Student: The target is an HTH arsR-type domain-containing protein: MSNAQDVLFKTLADPTRRAIFERLCRSGEQTVGALTAQAGISQPAVSKHLGVLKQAGLVRDRHEGRQTHYSAQPRALAPLLDWTGRMAGFWEKRFDDLENLLKRMDQ

The starting binder is a nanobody, numbered sequentially along its chain: EVQLVESGGGLVQAGGSLRLSCAASGSTSNIFLIGWYRQAPGKQRVVVASILLNVLTGYSNSVKGRFTISRDNAKNTVYLQMNSLKPEDTAVYYCWLVSFDKKSYWGQGTQVTVSS

A model of the two together, with the target as the first chain:
């Protein structure tokens, strides 16, 4: 298990943090306020989860005035995909083309 | 512990449709990958479709545009809608889940046979 795989597993094991990441994948770029409106936790708690996601490379931020916007970086999941292939025992080099996955997310 | 039971396979003529189901028992909240694999006679088991983190779907090139993977979290069930079936789709289809505790679970498989 590589260090990158361990970081991704730990980061995404938290259900609240995982739900935030899922929302960014589905809805595109969001402000902290928009994410908080549907999170069921405080804005400081949402900001803390976003910081952990950013440290893991799963999101990136963009500052606009006093607001911070976050967007998902699904390509950072590549080490998890590699791990699952090895664990299956009949490794394919990829799930389907990662670029095709990203295209479907942009719709 | 998760147990998987596939259903919905059978014999169908080319061009037809089938919907496979994979019912999971136990908690699936800890699952990050859900997939359908198939194994044709004399060949290795290969990926057909997958869902990562409930949001990222992927398909093998041979099934794109014809098959759709989906999940009903309330029923703990994963589906594979198979349209425009071809004889080359003949295989045993397996459901596969991978958890965040690094365990994977396979179903027993369901046979799909597509006649010309």
């Amino acid at each position: 298990m590589s260090n990158a795989q361990d970081v991704l597993f730990k980061t995404l094991a938290d259900p609240t943090r995982r739900a935030i990441f899922e929302r960014l994948c589905r809805s595109g770029e969001q402000t902290v306020g928009a994410l908080t409106a549907q999170a069921g936790i405080s804005q400081p708690a949402v900001s803390k989860h976003l910081g952990v996601l950013k440290q893991a490379g799963l999101v990136r931020d963009r500052h606009e005035g006093r607001q911070t916007h976050y967007s998902a970086q699904p390509r950072a999941l590549a080490p998890l995909l590699d791990w699952t292939g090895r664990m299956a025992g009949f490794w394919e080099k990829r799930f389907d083309d990662l670029e095709n996955l990203l295209k479907r997310m942009d719709q | 512990e998760v147990q998987l039971v596939e259903s919905g396979g059978g014999l169908v003529q080319a061009g037809g449709s089938l919907r496979l189901s994979c019912a999971a028992s136990g908690s699936t909240s800890n699952i990050f990958l859900i997939g359908w694999y198939r194994q044709a006679p004399g060949k290795q088991r290969v990926v057909v479709a997958s869902i990562l983190l409930n949001v990222l779907t992927g398909y093998s090139n041979s099934v794109k545009g014809r098959f759709t993977i989906s999940r009903d979290n309330a029923k703990n069930t994963v589906y594979l809608q198979m349209n425009s079936l071809k004889p080359e789709d003949t295989a045993v289809y397996y459901c596969w889940l991978v958890s965040f505790d690094k365990k994977s679970y396979w179903g027993q498989g369901t046979q799909v046979t597509v006649s010309s």

Where do they meet?

Tutor: On a largely helical, hydrophobic face of the target, including Phe9, Leu12, Phe21, Leu77, Trp83 and Thr84, with charged Arg18 and Glu22 alongside. The structures, and whether each mutation helps or hurts binding, are computed predictions that no measurement has checked.

Student: The first round is Leu53→Asp in CDR2, where leucine rests against target Leu12, Arg18, Phe21 and Leu77. What happens?

Tutor: The predicted effect is strongly negative, and no reliable pose emerges. Despite the nearby arginine, a carboxylate probably pays too much to shed water among these hydrophobic groups.

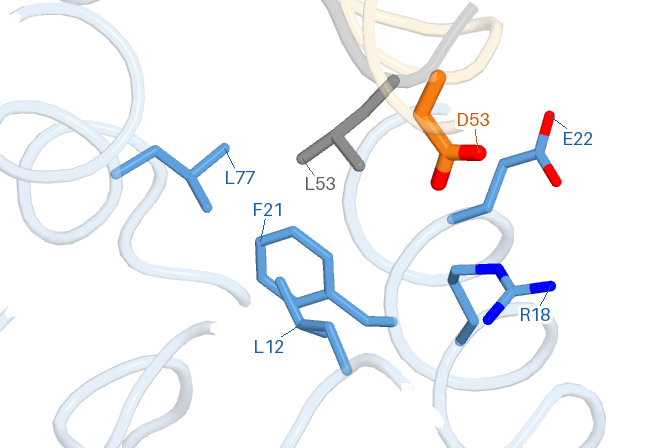
Leu53→Asp near target Leu12, Arg18, Phe21 and Leu77, with the old side chain gray, the new one orange and target residues blue. Throughout, dashed lines are the polar contacts of just the one model drawn; a bond that most other predictions lack is treated as absent in the text.

Student: What about Phe100→Gln in CDR3? The ring contacts target Phe9, Leu12, Ala13 and Arg18.

Tutor: It is far inferior by the score, again without a trustworthy pose. A flexible, polar amide seems a poor substitute for a broad nonpolar ring.

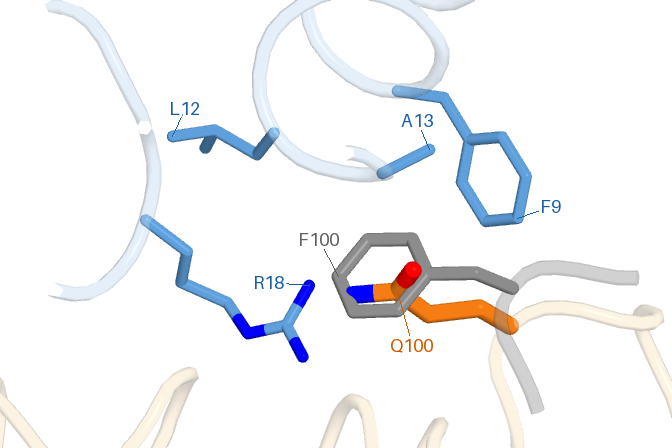
Phe100→Gln beside target Phe9, Leu12, Ala13 and Arg18.

Student: And Asn54→His/Thr57→Tyr in CDR2? Asn54 grazes target Glu22, while Thr57 has no lasting contact.

Tutor: The predicted effect is about neutral, so the parent sequence stays. His54 also just grazes Glu22, and Tyr57 finds no steady partner. The binder shifts and its Val55 leaves Glu22. Neither ring appears to add anything useful.

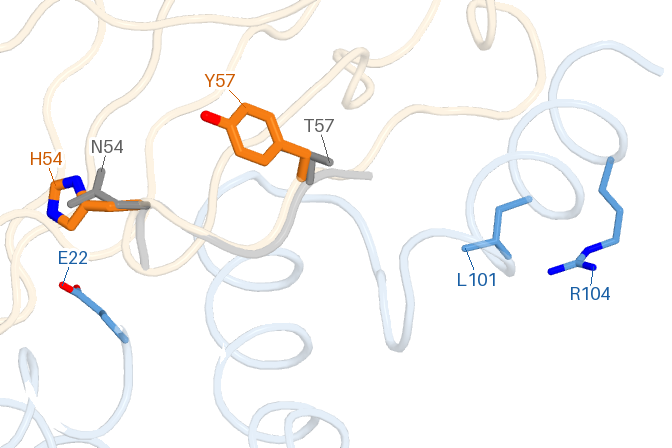
Asn54→His/Thr57→Tyr with target Glu22, Leu101 and Arg104.

Student: How does Leu56→Ile fare? This CDR2 leucine lies against target Met105.

Tutor: It is level by the score and is not kept. Isoleucine meets target Leu101 instead, while binder Phe32 loses target Trp83. Trading one hydrophobic partner for another may change little.

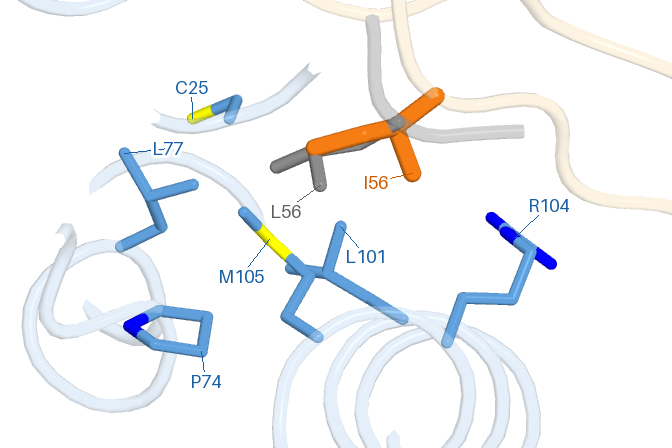
Leu56→Ile near target Leu101 and Met105.

Student: Next is Tyr59→Trp/Lys102→Tyr. Tyr59 in CDR2 has no stable contact. Lys102 in CDR3 touches target Met1, Phe9 and Trp83 and forms a salt bridge with Asp6.

Tutor: The pair is inferior by the score. In a shifted pose, Trp59 remains unengaged and Tyr102 keeps only Phe9, although binder Asn30 gains a hydrogen bond to target Arg18. Losing lysine's reach and charge could explain this, but the mutations are not separated.

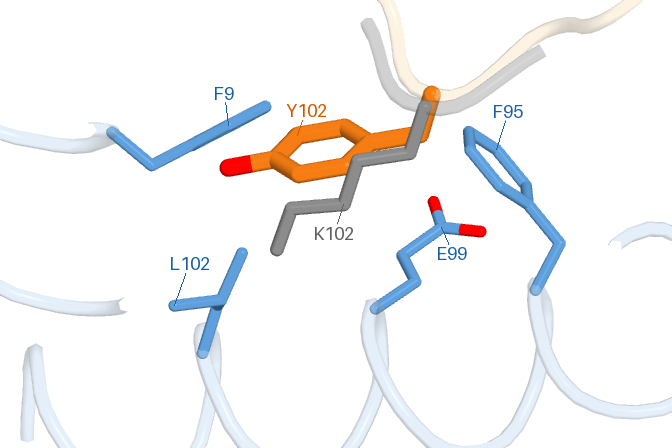
Lys102→Tyr near target Phe9, with the old binder overlaid on the new pose.

Student: What does Leu53→Val do, where leucine contacts target Leu12, Arg18, Phe21 and Leu77?

Tutor: Its predicted effect is positive, making this the parent sequence. Valine retains only Phe21. Binder Asn30 and Asn54 gain hydrogen bonds to target Arg18 and Glu22 respectively, and binder Leu56 reaches target Cys25, though CDR1 loses some packing. A smaller hydrophobic side chain may let its neighbors settle better.

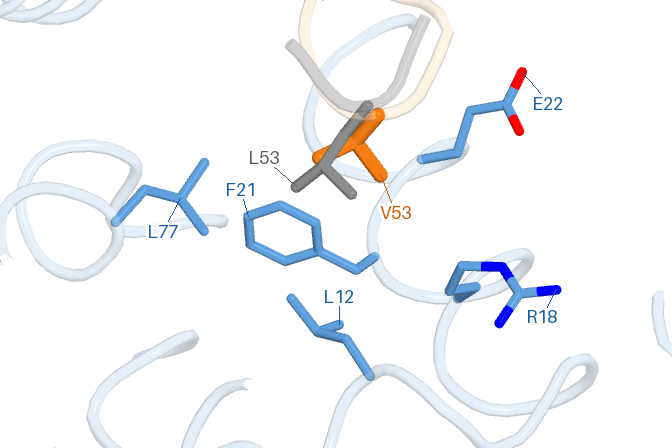
Leu53→Val among target Leu12, Arg18, Phe21, Glu22 and Leu77.

Student: Then Phe32→Leu/Leu33→Ile in CDR1? Phe32 now lies on target Leu80 and Thr84, and Leu33 brushes Leu81 and Thr84.

Tutor: This version is superior by the score, and both mutations carry forward. Leu32 adds target Phe9 and Trp83, while Ile33 settles on Thr84. As the binder moves, its Tyr37 reaches target Ala88, and its Leu52 and Leu56 reach Leu77. Some contacts go, including binder Ser29's backbone hydrogen bond to target Arg18. The aliphatic pair probably fits better, though neither earns credit alone.

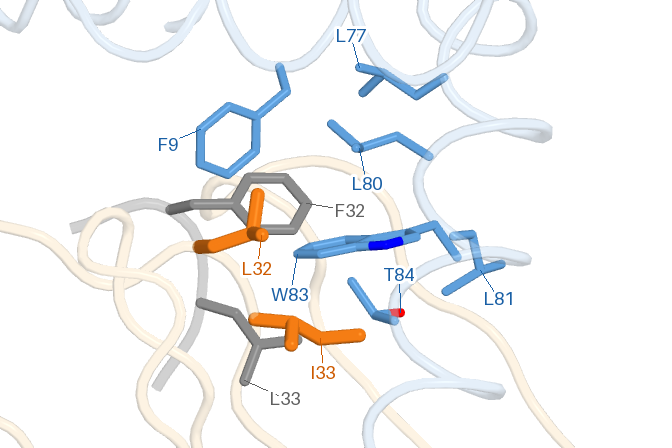
Phe32→Leu/Leu33→Ile against target Phe9, Leu80, Trp83 and Thr84.

Student: What about Val53→Leu in this background? Valine currently touches target Leu77.

Tutor: The predicted effect is large and negative. Leucine adds target Leu12 and Arg18, and binder Ser29 regains its bond, but the pose changes and binder Leu32 loses target Leu80. Extra bulk may push the binder out of a better fit, despite the added contacts.

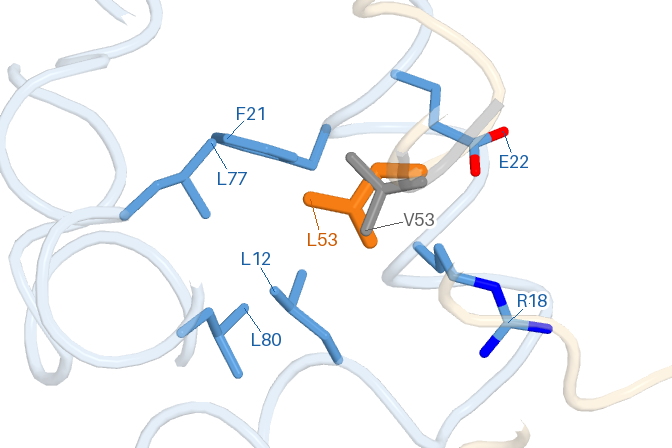
Val53→Leu near target Leu12, Arg18 and Leu77, with the old binder overlaid on the new pose.

Student: And Phe100→Leu, replacing the ring that meets target Phe9, Leu12, Ala13 and Arg18?

Tutor: It is much inferior by the score. Leucine holds only Leu12 and Arg18. The binder repositions, gaining some contacts elsewhere, but its Leu32 leaves target Trp83 and Thr84. Since glutamine also fares badly, the ring's size and flatness probably matter along with its hydrophobicity.

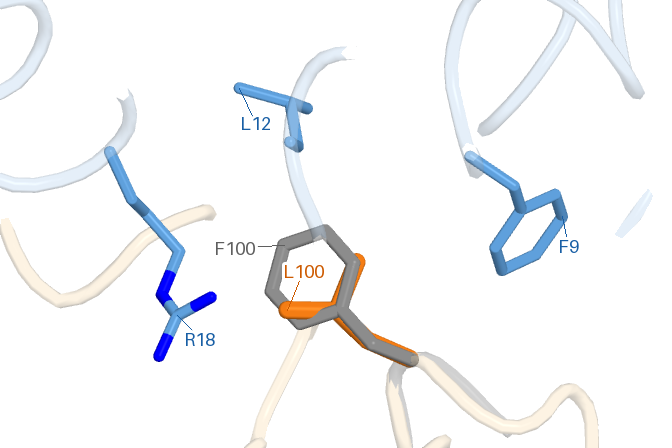
Phe100→Leu beside target Phe9, Leu12 and Arg18, with the old binder overlaid on the new pose.

Student: How about Ile33→Gly/Leu56→Phe? Ile33 rests on target Thr84, and Leu56 on Leu77.

Tutor: Together they have a strongly negative predicted effect. In an altered pose, Phe56 spreads across target Cys25, Pro74, Leu77, Leu98, Leu102 and Met105, but Gly33 has no steady contact and binder Leu52 loses Leu77. Glycine may loosen CDR1, or the ring may displace CDR2.

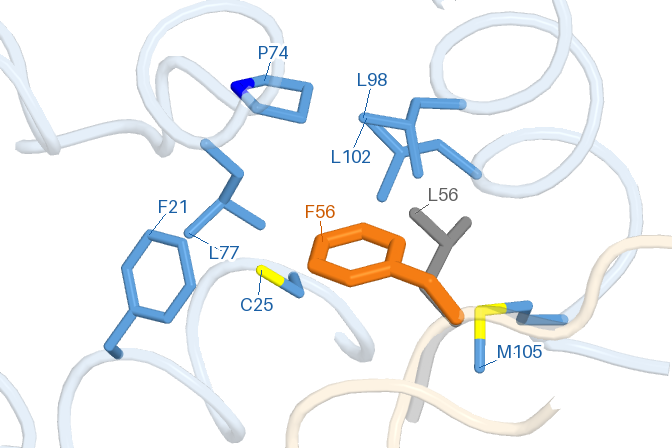
Leu56→Phe among target Cys25, Pro74, Leu77, Leu98, Leu102 and Met105, with the old binder overlaid on the new pose.

Student: Now Ile33→Leu/Val53→Leu, where the old residues contact target Thr84 and Leu77 respectively?

Tutor: By the score, that is far inferior. Leu33 keeps Thr84, and Leu53 touches target Leu12, Arg18, Phe21 and Leu77. Binder Leu32 again loses target Leu80. Val53→Leu alone does similar harm, so it is the likelier cause.

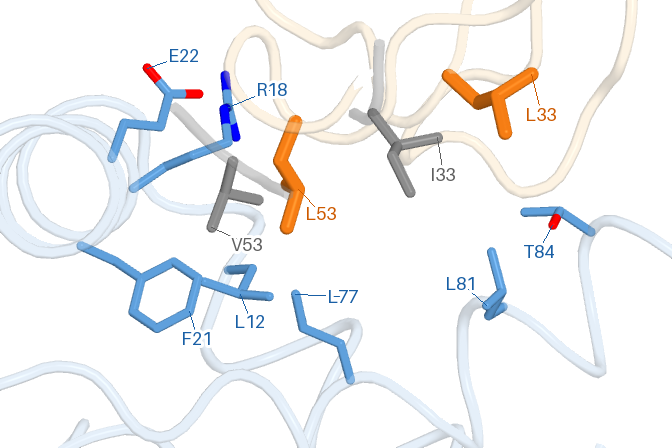
Ile33→Leu/Val53→Leu with target Leu12, Arg18, Phe21, Leu77 and Thr84.

Student: What follows from Asn30→Ser/Ser50→Arg? Asn30 in CDR1 hydrogen-bonds to target Arg18, and Ser50 in CDR2 skims Leu81.

Tutor: The predicted effect is negative. Ser30 only brushes Arg18, though binder Ser29's backbone bonds to it, and Arg50 lies against Leu81. Serine may be too short, or arginine's charge may be unwelcome beside a leucine.

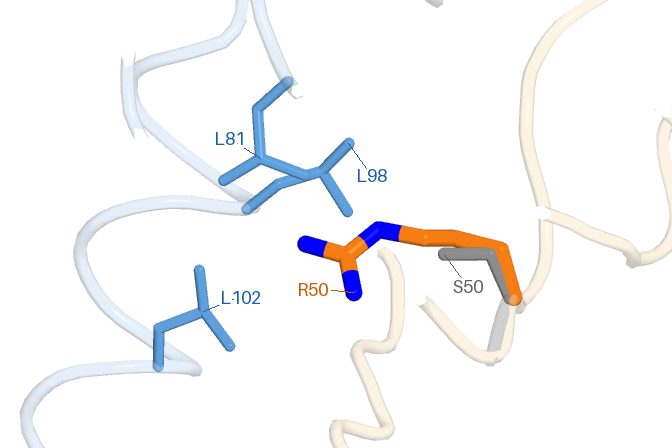
Ser50→Arg near target Leu81, Leu98 and Leu102, with the old binder overlaid on the new pose.

Student: And Trp96→Ala in CDR3? The tryptophan covers target Thr84 and Ala88.

Tutor: Alanine is inferior by the score. The pose moves, bringing binder Ala96, Ile33 and Phe98's eventual position aside, binder Val98 onto target Phe90, while binder Tyr37 loses target Ala88. The large indole probably fills space over small target residues that a methyl group cannot.

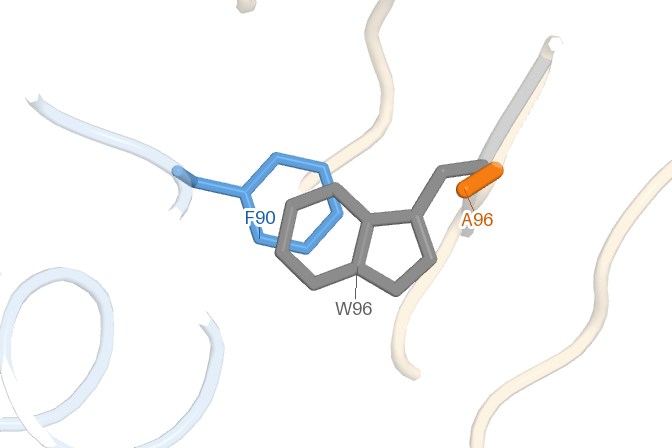
Trp96→Ala beside target Phe90, with the old binder overlaid on the new pose.

Student: What of Leu32→Met/Asn54→Tyr? Leu32 touches target Phe9, Leu80, Trp83 and Thr84. Asn54 lies against Glu22 and hydrogen-bonds to it, with a backbone bond to Arg26 too.

Tutor: A large negative effect is predicted. The binder shifts, Met32 misses Trp83, and Tyr54 loses both bonds, hardly reaching Glu22. Histidine was tolerated at 54 before those bonds formed, so their loss may matter here, but methionine could share the cost.

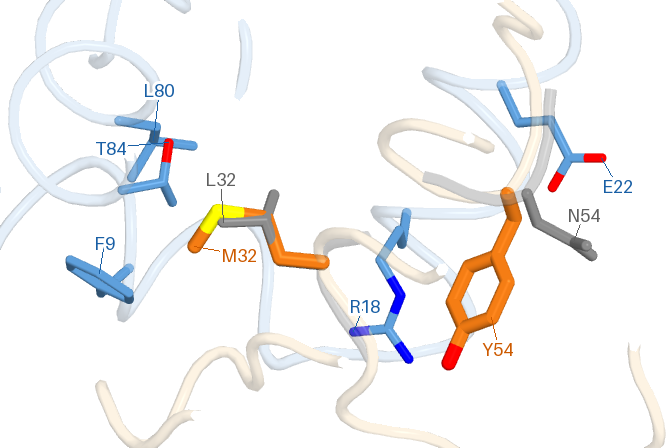
Leu32→Met/Asn54→Tyr near target Phe9, Glu22, Leu80 and Thr84, with the old binder overlaid on the new pose.

Student: And Leu32→Ser/Asn54→Asp, starting from those same contacts?

Tutor: That too is far inferior by the score. In a displaced pose, Ser32 merely grazes target Leu80 and Thr84. Asp54 keeps the backbone bond and gains a salt bridge with target Arg26, but sits near the negative Glu22. Lost hydrophobic packing and charge repulsion are both plausible causes.

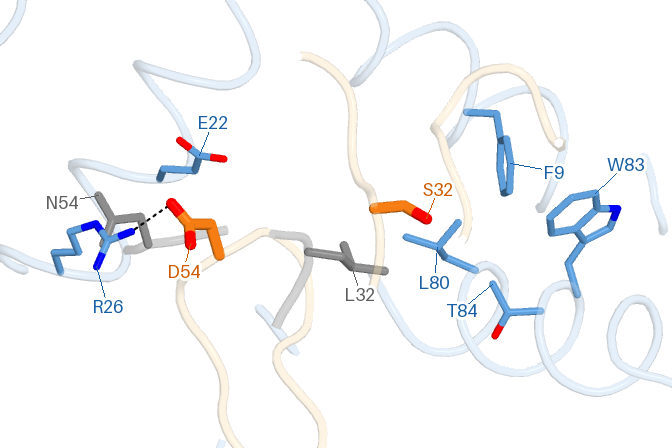
Leu32→Ser/Asn54→Asp with target Glu22, Arg26, Leu80 and Thr84.

Student: How does Val98→Phe/Ser99→Asp do in CDR3? Val98 scarcely reaches target Met87, and Ser99 has no persistent partner.

Tutor: The predicted effect is positive, and both join the parent sequence. Phe98 lies against target Trp83 and Met87, while binder Leu32 gives up Trp83. Asp99 makes no steady contact. The ring plausibly fills a gap, although aspartate could contribute indirectly.

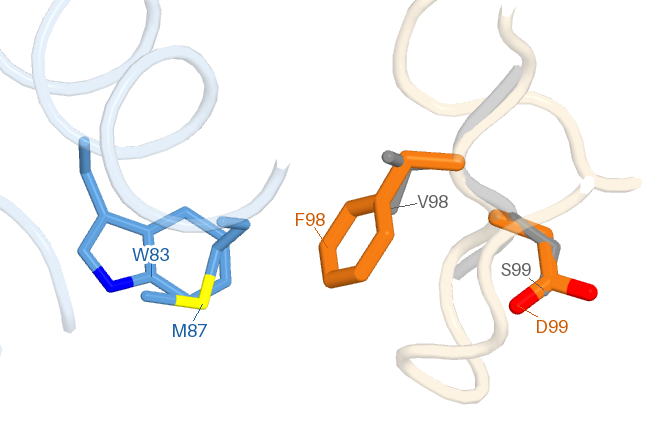
Val98→Phe/Ser99→Asp beside target Trp83 and Met87, with the old binder overlaid on the new pose.

Student: What about Val53→Leu/Phe100→Leu? Val53 now contacts target Leu12 and Arg18, and Phe100 contacts those plus Phe9 and Ala13.

Tutor: The combination is inferior by the score, by a wide margin. Leu53 keeps the same partners, and Leu100 loses Ala13. With the binder shifted, its Leu32 and Ile33 leave target Thr84 and its Tyr37 leaves Ala88. Each mutation was unfavorable alone, so both probably contribute.

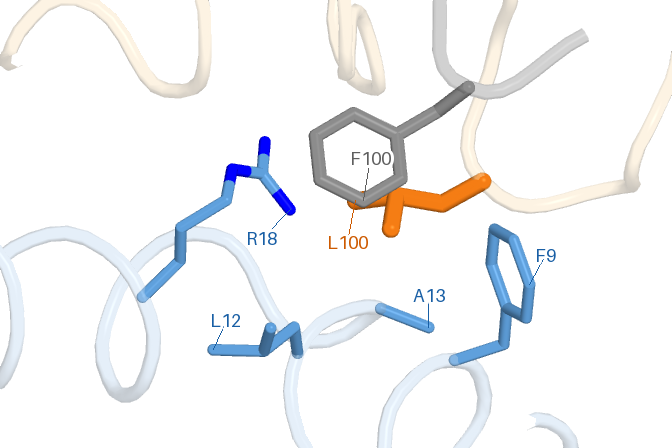
Phe100→Leu beside target Phe9, Leu12, Ala13 and Arg18.

Student: Which design comes out best overall?

Tutor: The one carrying Phe32→Leu/Leu33→Ile/Leu53→Val/Val98→Phe/Ser99→Asp, far superior to the start by the score: EVQLVESGGGLVQAGGSLRLSCAASGSTSNILIIGWYRQAPGKQRVVVASILVNVLTGYSNSVKGRFTISRDNAKNTVYLQMNSLKPEDTAVYYCWLFDFDKKSYWGQGTQVTVSS

Its modelled interface is confident. It also shows binder Thr57 and Tyr59 forming backbone hydrogen bonds with a target strand at Asp96, Asp97 and Glu99, and binder Tyr37, Arg45 and Trp106 from the framework meeting target Phe90. No round isolates what these contribute.

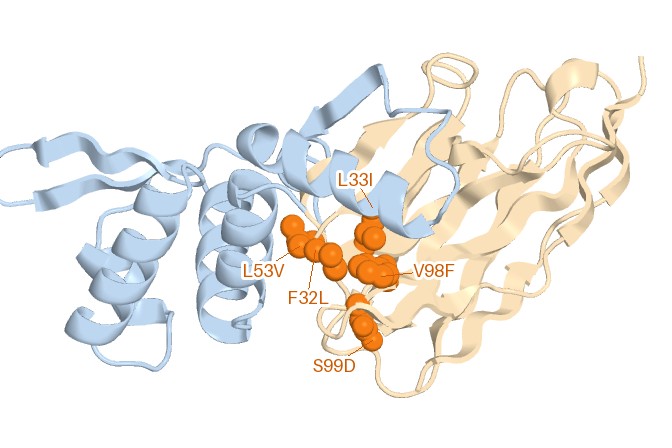
The final complex, with the target pale blue, the binder pale orange and side chains differing from the start as orange spheres.

Student: So what does this target want from a binder?

Tutor: The predictions most clearly favor phenylalanine at binder position 100, against target Phe9, Leu12, Ala13 and Arg18, and a compact valine at 53, beside Leu12 and Arg18. They also favor tryptophan at 96, over target Thr84 and Ala88.

From paired mutations, with less certainty, they favor leucine at 32 and isoleucine at 33 near target Thr84, and phenylalanine at 98 against Trp83 and Met87. They lean toward keeping asparagine at 30 and 54, by target Arg18 and Glu22, and lysine at 102.

They disfavor charge or extra bulk at 53, smaller or polar replacements for Phe100, and stripping down the hydrophobic side chains at 32, 33 or 96. Throughout, they favor side chains that let the whole interface fit over those that simply touch more of the target.